Side-chain swaps in a minibinder against an AraC-like protein

The site on this bacterial AraC-like DNA-binding protein posed a mixed chemical problem. Aromatic and aliphatic side chains lay among charged groups and exposed backbone, so a binder had to cover greasy surface without leaving polar atoms stranded.

Target sequence: MEWLKQLNTAVNYIEEHLTDTIDMEKMAQIAHCSVFHFQRMFSYLAEVPLSEYIRRRKMTRAAFDLQNGNEKVIDIALKYGYESPTAFNRAFQSVHGIAPSIAKQSGIILKAFPPICFQ

Starting minibinder, 67 residues: SKLEEIIEKVNEAIEDLEKGDPKAEDKLWDLGEELVKVRRELKDEDEKKRAYAWLKKVEEFLYEAQR

Folding the sequences together gives this model.
């Protein structure tokens, strides 16, 4: 299905820009549809809103960065586009159930939310 | 079943679309939403896969219609 390939190409664009600004109009242009139509198709097929998918992807990547690097929590928050540590902590706890400082500790295992590829 | 009822309506709406019925696109739009709800409620994996396949079919027609 050609349209499904266009949808997946747009999802790859999102993945490549998790530490950057995700341009919704560019995403939709890649999928050859409107932003509104893309968000509908995504939410219906993935069973999760696009904004929540993006948040889960960012928090999954952030958890990996926390556990496998030397970056400070504030720098990771900024990397994923959070204006404050408070906003980042809230999002991180919403997705992972524990604070970023706790997740950084040895032996903590977090659930990963993998990238979607529509079949 | 509820899934079969929706599939029958999807097939009717597709026929209406092919005949140029101006309301067919809106019908398909609403049926896609119904398919999402039914897919979430289904417990049988074969039925869930079938609901997903029909949801893809509805979304394909809607995608092509807006082009």
């Amino acid at each position: 299905m050609e349209w499904l390939k266009q949808l997946n190409t747009a999802v790859n664009y999102i993945e490549e820009h998790l530490t950057d600004t995700i341009d919704m109009e560019k995403m939709a242009q890649i999928a050859h549809c409107s932003v509104f139509h893309f968000q509908r198709m995504f939410s219906y097929l993935a069973e999760v809103p696009l904004s929540e998918y993006i948040r889960r992807r960012k928090m999954t990547r952030a958890a990996f960065d926390l556990q496998n690097g030397n970056e400070k929590v504030i720098d990771i928050a900024l990397k994923y586009g959070y204006e404050s540590p408070t906003a980042f902590n809230r999002a991180f706890q919403s997705v992972h159930g524990i604070a970023p400082s706790i997740a950084k500790q040895s032996g903590i295992i977090l659930k990963a939310f993998p990238p979607i590829c529509f079949q | 079943s509820k899934l079969e009822e929706i599939i029958e309506k999807v097939n009717e709406a597709i026929e209406d679309l092919e005949k140029g019925d101006p309301k067919a696109e809106d019908k398909l739009w609403d049926l896609g939403e119904e398919l999402v709800k039914v897919r979430r409620e289904l417990k049988d994996e074969d039925e869930k896969k079938r609901a997903y396949a029909w949801l893809k079919k509805v979304e394909e027609f809607l995608y092509e219609a807006q082009r």

All the complexes were models, and the binding outcomes were predicted from them rather than measured. Each round was built on the best design so far, the baseline, and compared with it.

Round 1 tried W29E, and the predicted outcome was a large loss of affinity. On binder helix 2, W29 had rested against target F36 and R40, with a backbone hydrogen bond to the latter. Glutamate could in principle pair with that arginine, but apparently could not replace the broad indole surface.

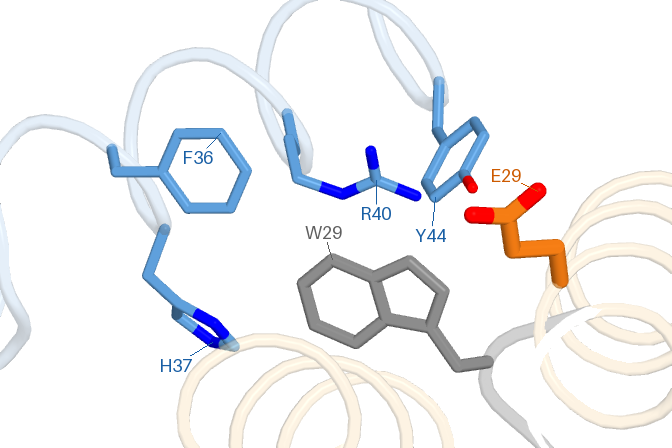
W29E near target F36, H37, R40 and Y44, with the old side chain gray, the new one orange and target residues blue. Throughout, dashed lines are the polar contacts of just the one model drawn; the discussion ignores those that don't recur across predictions.

In round 2, E60K with L62A sharply lowered predicted affinity. Both sat on helix 3, where E60 had leaned on target W3 and L62 had only grazed target H37 and R40. The charge reversal, the loss of leucine's bulk, or both could have been responsible.

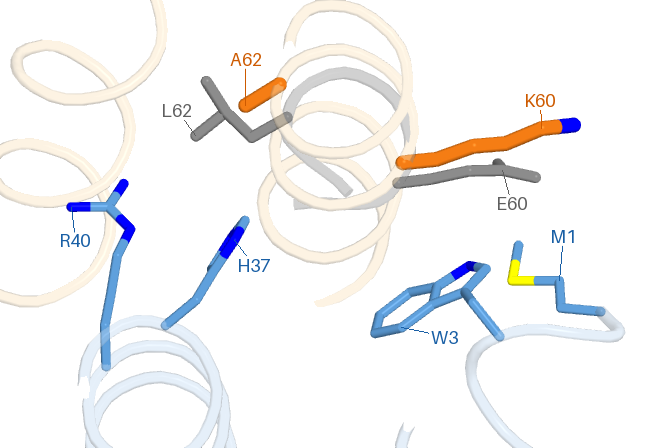
E60K and L62A laid onto the earlier pose, near target W3, H37 and R40.

E59H, in round 3, badly underperformed the baseline in the models. From helix 3, E59 had touched target W3 and formed a salt bridge with target R40. Histidine gave up the charge, and its rigid, polar ring may have fitted too poorly to offer anything in return.

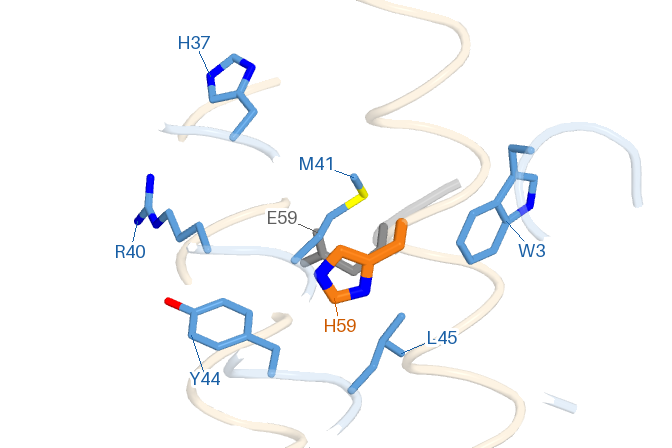
E59H among target W3, R40, M41, Y44 and L45.

With R40Y and Y52F in round 4, the binder was predicted to rank far below the baseline. Its own R40, on helix 2, had brushed target E47, while Y52 on helix 3 had lain against target L45. A charge and a hydroxyl were removed together, so neither swap could be blamed alone.

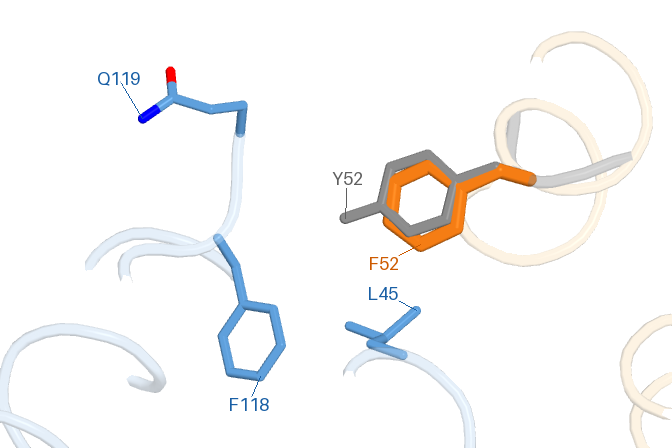
Y52F laid onto the earlier pose, near target L45, F118 and Q119.

Under E64Y, in round 5, modelled binding was better. This helix 3 glutamate had made no lasting contact, whereas tyrosine settled against target W3, probably helping to shield its indole from water. The swap was carried into a new baseline.

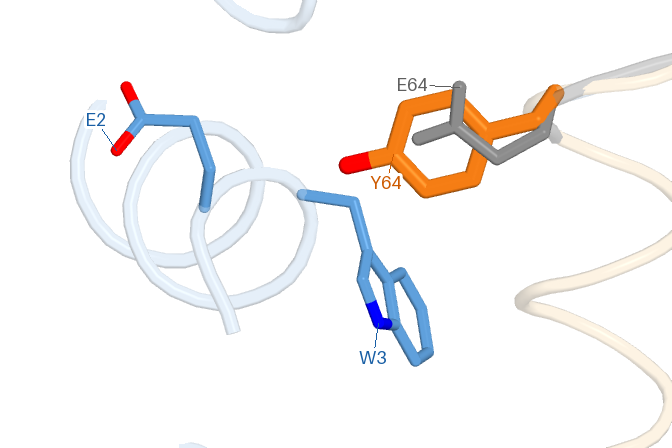
E64Y beside target E2 and W3.

Round 6 paired R39D with L62M, giving a binder expected to be far inferior. R39, on helix 2, had formed a salt bridge with target E47 and hydrogen bonds to the backbone of target Y44 and L45. Aspartate would plausibly repel E47, although methionine at the marginal position 62 may also have contributed.

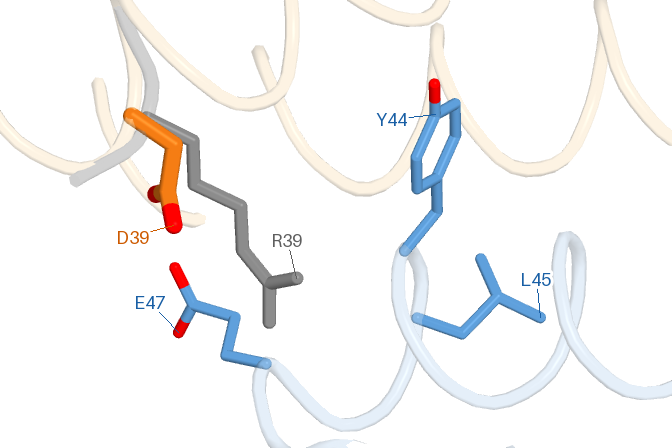
R39D laid onto the earlier pose, near target Y44, L45 and E47.

For R67Q in round 7, the prediction was essentially no change in affinity. The binder's terminal arginine had skimmed target H32. Glutamine hydrogen-bonded to that residue's backbone, and binder E59 picked up a contact with target M41, but these additions brought no evident benefit and the swap was not kept.

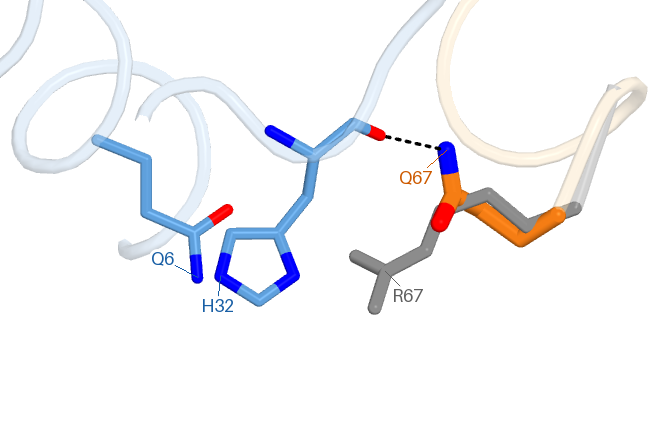
R67Q beside target Q6 and H32.

Relative to the baseline, R39L in round 8 greatly lowered computed affinity, leaving no dependable model of the complex. A leucine side chain could supply neither the salt bridge to target E47 nor the hydrogen bonds to the nearby backbone, which suggested that this position needed polar chemistry.

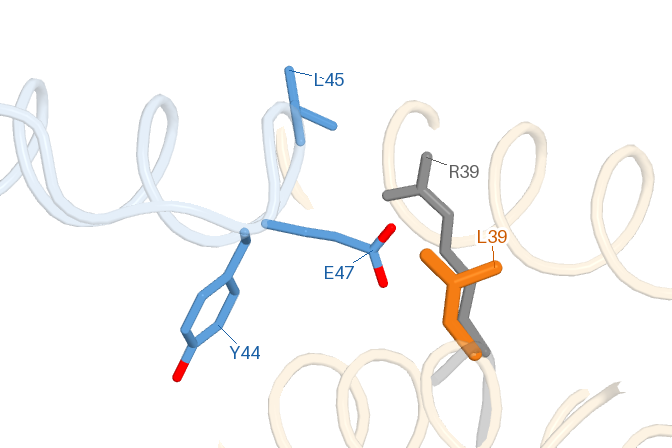
R39L laid onto the earlier pose, near target Y44, L45 and E47.

R39K, in round 9, was predicted to underperform the baseline, though less severely. Lysine kept the salt bridge with target E47 but lost the packing against it and both backbone hydrogen bonds. Charge thus seemed to do part of the job, with arginine's flat guanidinium and its several donors doing the rest.

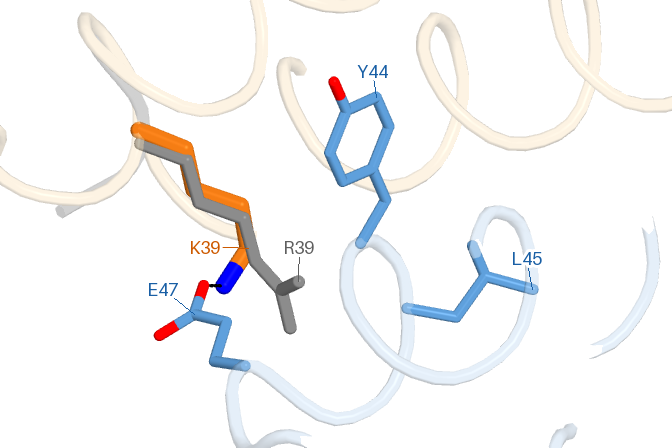
R39K beside target Y44, L45 and E47.

With R40Q and Y64S in round 10, the binder's predicted standing fell far below the baseline. Serine was presumably too small to cover target W3 as Y64 had, but the binder also lost the charge of its R40 near target E47, and the two effects could not be separated.

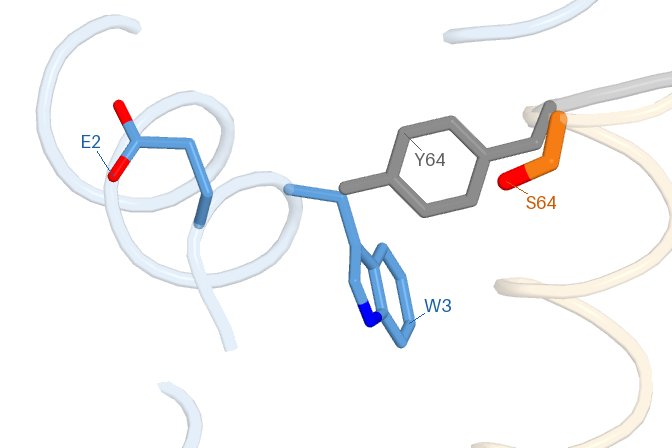
Y64S laid onto the earlier pose, near target E2 and W3.

Under Q66S, in round 11, computed binding was much worse. Near the end of helix 3, Q66 had fitted against target C33 and H37 and hydrogen-bonded to the histidine. Serine, though also polar, probably lacked the reach.

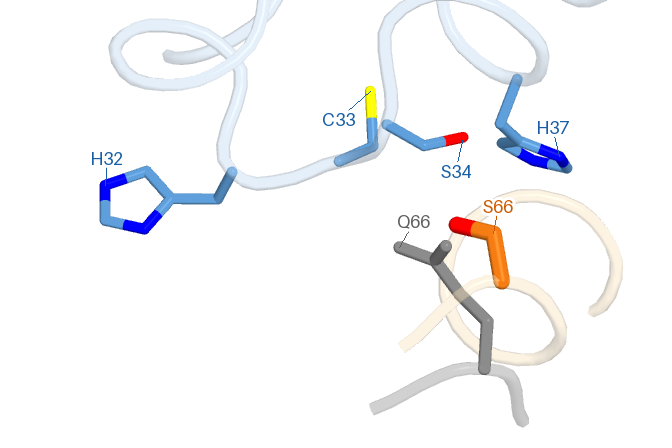
Q66S near target H32, C33, S34 and H37.

Round 12 combined Y63H and Q66R, which made the binder far inferior in the predictions. Y63, on helix 3, had nestled among target W3, H32, C33 and M41, hydrogen-bonding to target Q6 and the A31 backbone. Histidine may have been too short for that network, or arginine ill suited to glutamine's place beside target H37.

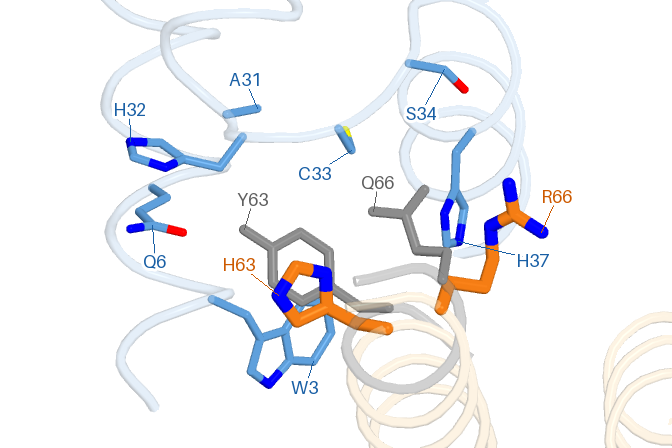
Y63H and Q66R laid onto the earlier pose, near target W3, Q6, A31, H32, C33 and H37.

Round 13 tried W29E with V36I, and the predicted outcome was a heavy loss of affinity. V36, on helix 2, had contacted target Y44. Since removing the W29 ring from target F36 and R40 had already been costly alone, this said little about isoleucine.

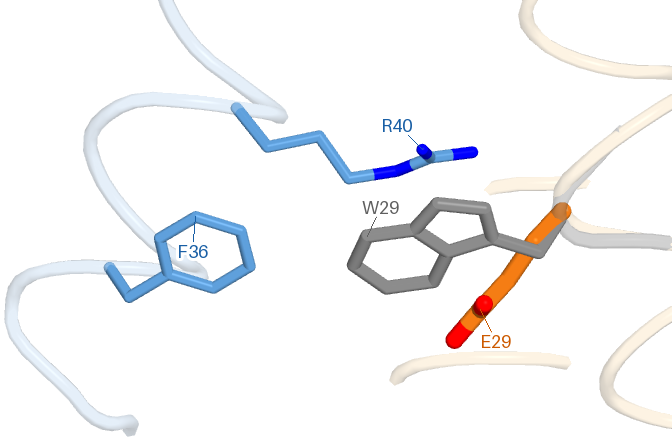
W29E laid onto the earlier pose, near target F36 and R40.

In round 14, L55F with E60T took modelled affinity far below the baseline. L55, on helix 3, had sat against target Y44 and L45, and E60 against target W3. Phenylalanine might have crowded the first patch, while threonine, short and less comfortable in a helix, might have weakened the second.

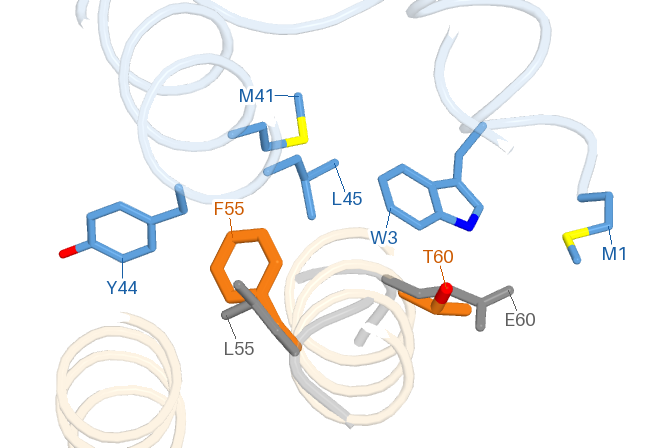
L55F and E60T laid onto the earlier pose, near target W3, Y44 and L45.

L55F alone, in round 15, also underperformed by a wide predicted margin. The ring was therefore enough to do the damage, perhaps because the space beside target Y44 and L45 suited the smaller leucine. The effect of E60T remained unknown.

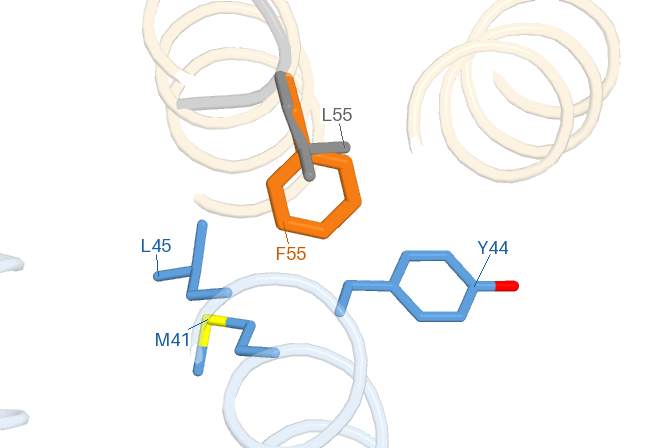
L55F laid onto the earlier pose, near target M41, Y44 and L45.

With Y63V in round 16, the binder was expected to rank far below the baseline. Valine had neither the ring that had reached from target W3 to M41 nor a hydroxyl for hydrogen bonding, and probably left that space unfilled.

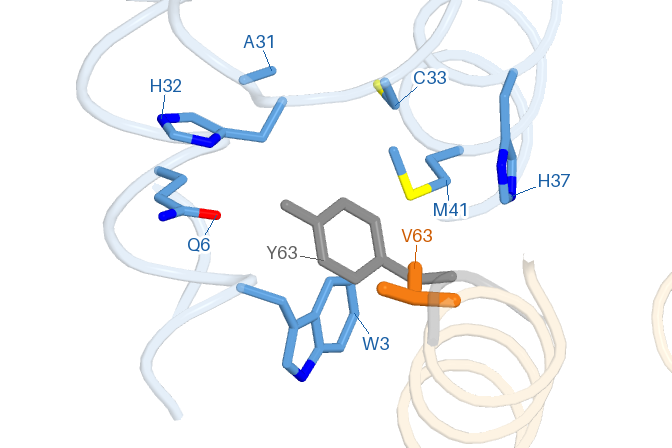
Y63V laid onto the earlier pose, near target W3, Q6, A31, H32 and M41.

Under K56I and E59L, in round 17, predicted binding was far better. On helix 3, position 56 traded a hydrogen bond to the backbone of target Q119 for packing against target M1, W3 and L4. Position 59 gave up its salt bridge to target R40, kept W3, and reached target Y44 and L45. Binder W29 shifted from target F36 toward M41 and Y44, its backbone hydrogen bond moving from target R40 to Y44, while binder R39 lost its bond to the Y44 backbone. Burying this nonpolar patch apparently outweighed the polar contacts surrendered, and both swaps entered the baseline.

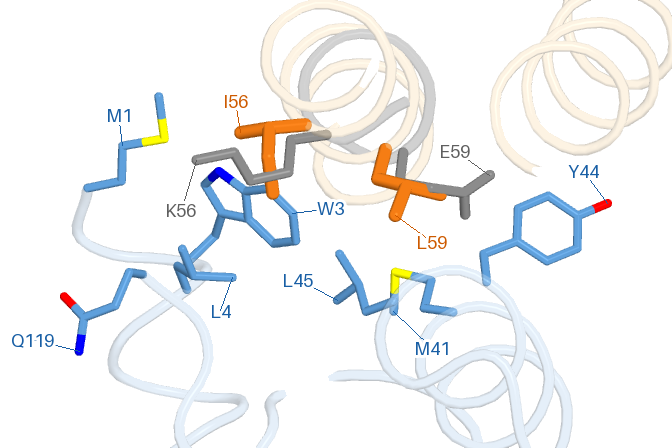
K56I and E59L among target M1, W3, L4, Y44, L45 and Q119.

I56Q, in round 18, left the binder about on par with the baseline in the predictions, and isoleucine stayed. Glutamine still touched target W3 but not M1 or L4, and binder E60 lost a hydrogen bond to W3. That tolerance hinted that L59 supplied much of the preceding gain, although removing lysine could also have helped.

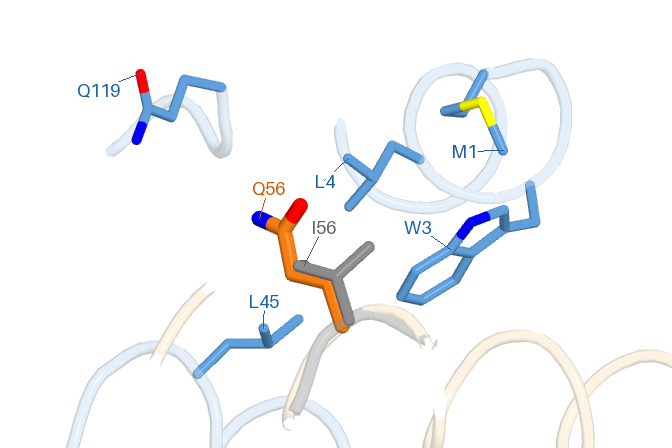
I56Q near target M1, W3 and L4.

The best design carried K56I, E59L and E64Y. It had a confidently modelled interface and was predicted to bind far better than the start.

Final sequence: SKLEEIIEKVNEAIEDLEKGDPKAEDKLWDLGEELVKVRRELKDEDEKKRAYAWLIKVLEFLYYAQR

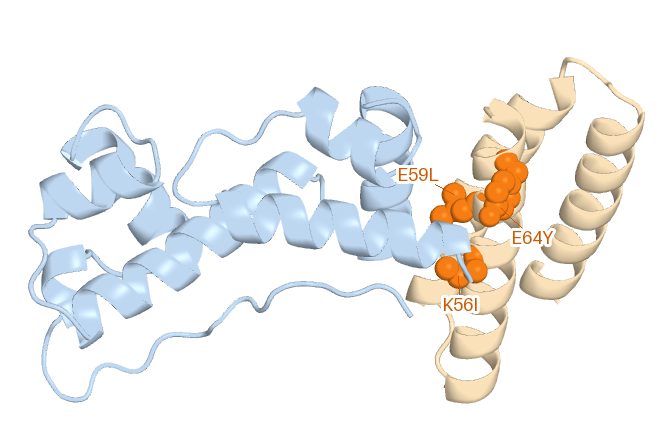
The final complex, with the target pale blue, the binder pale orange and the side chains changed by K56I, E59L and E64Y as orange spheres.

Overall, the predictions favored a nonpolar center over target W3, Y44 and L45, with leucines at binder positions 55 and 59 and either isoleucine or glutamine at 56. Around it they favored large aromatics: tryptophan at 29, tyrosine at 63 for both packing and hydrogen bonding, and tyrosine at 64 against target W3. At the edges they preferred long polar side chains, arginine at 39 facing target E47 and glutamine at 66 reaching target H37. They argued against shortening those side chains, putting glutamate at 29 or valine at 63, and introducing phenylalanine at 55 or histidine at 59.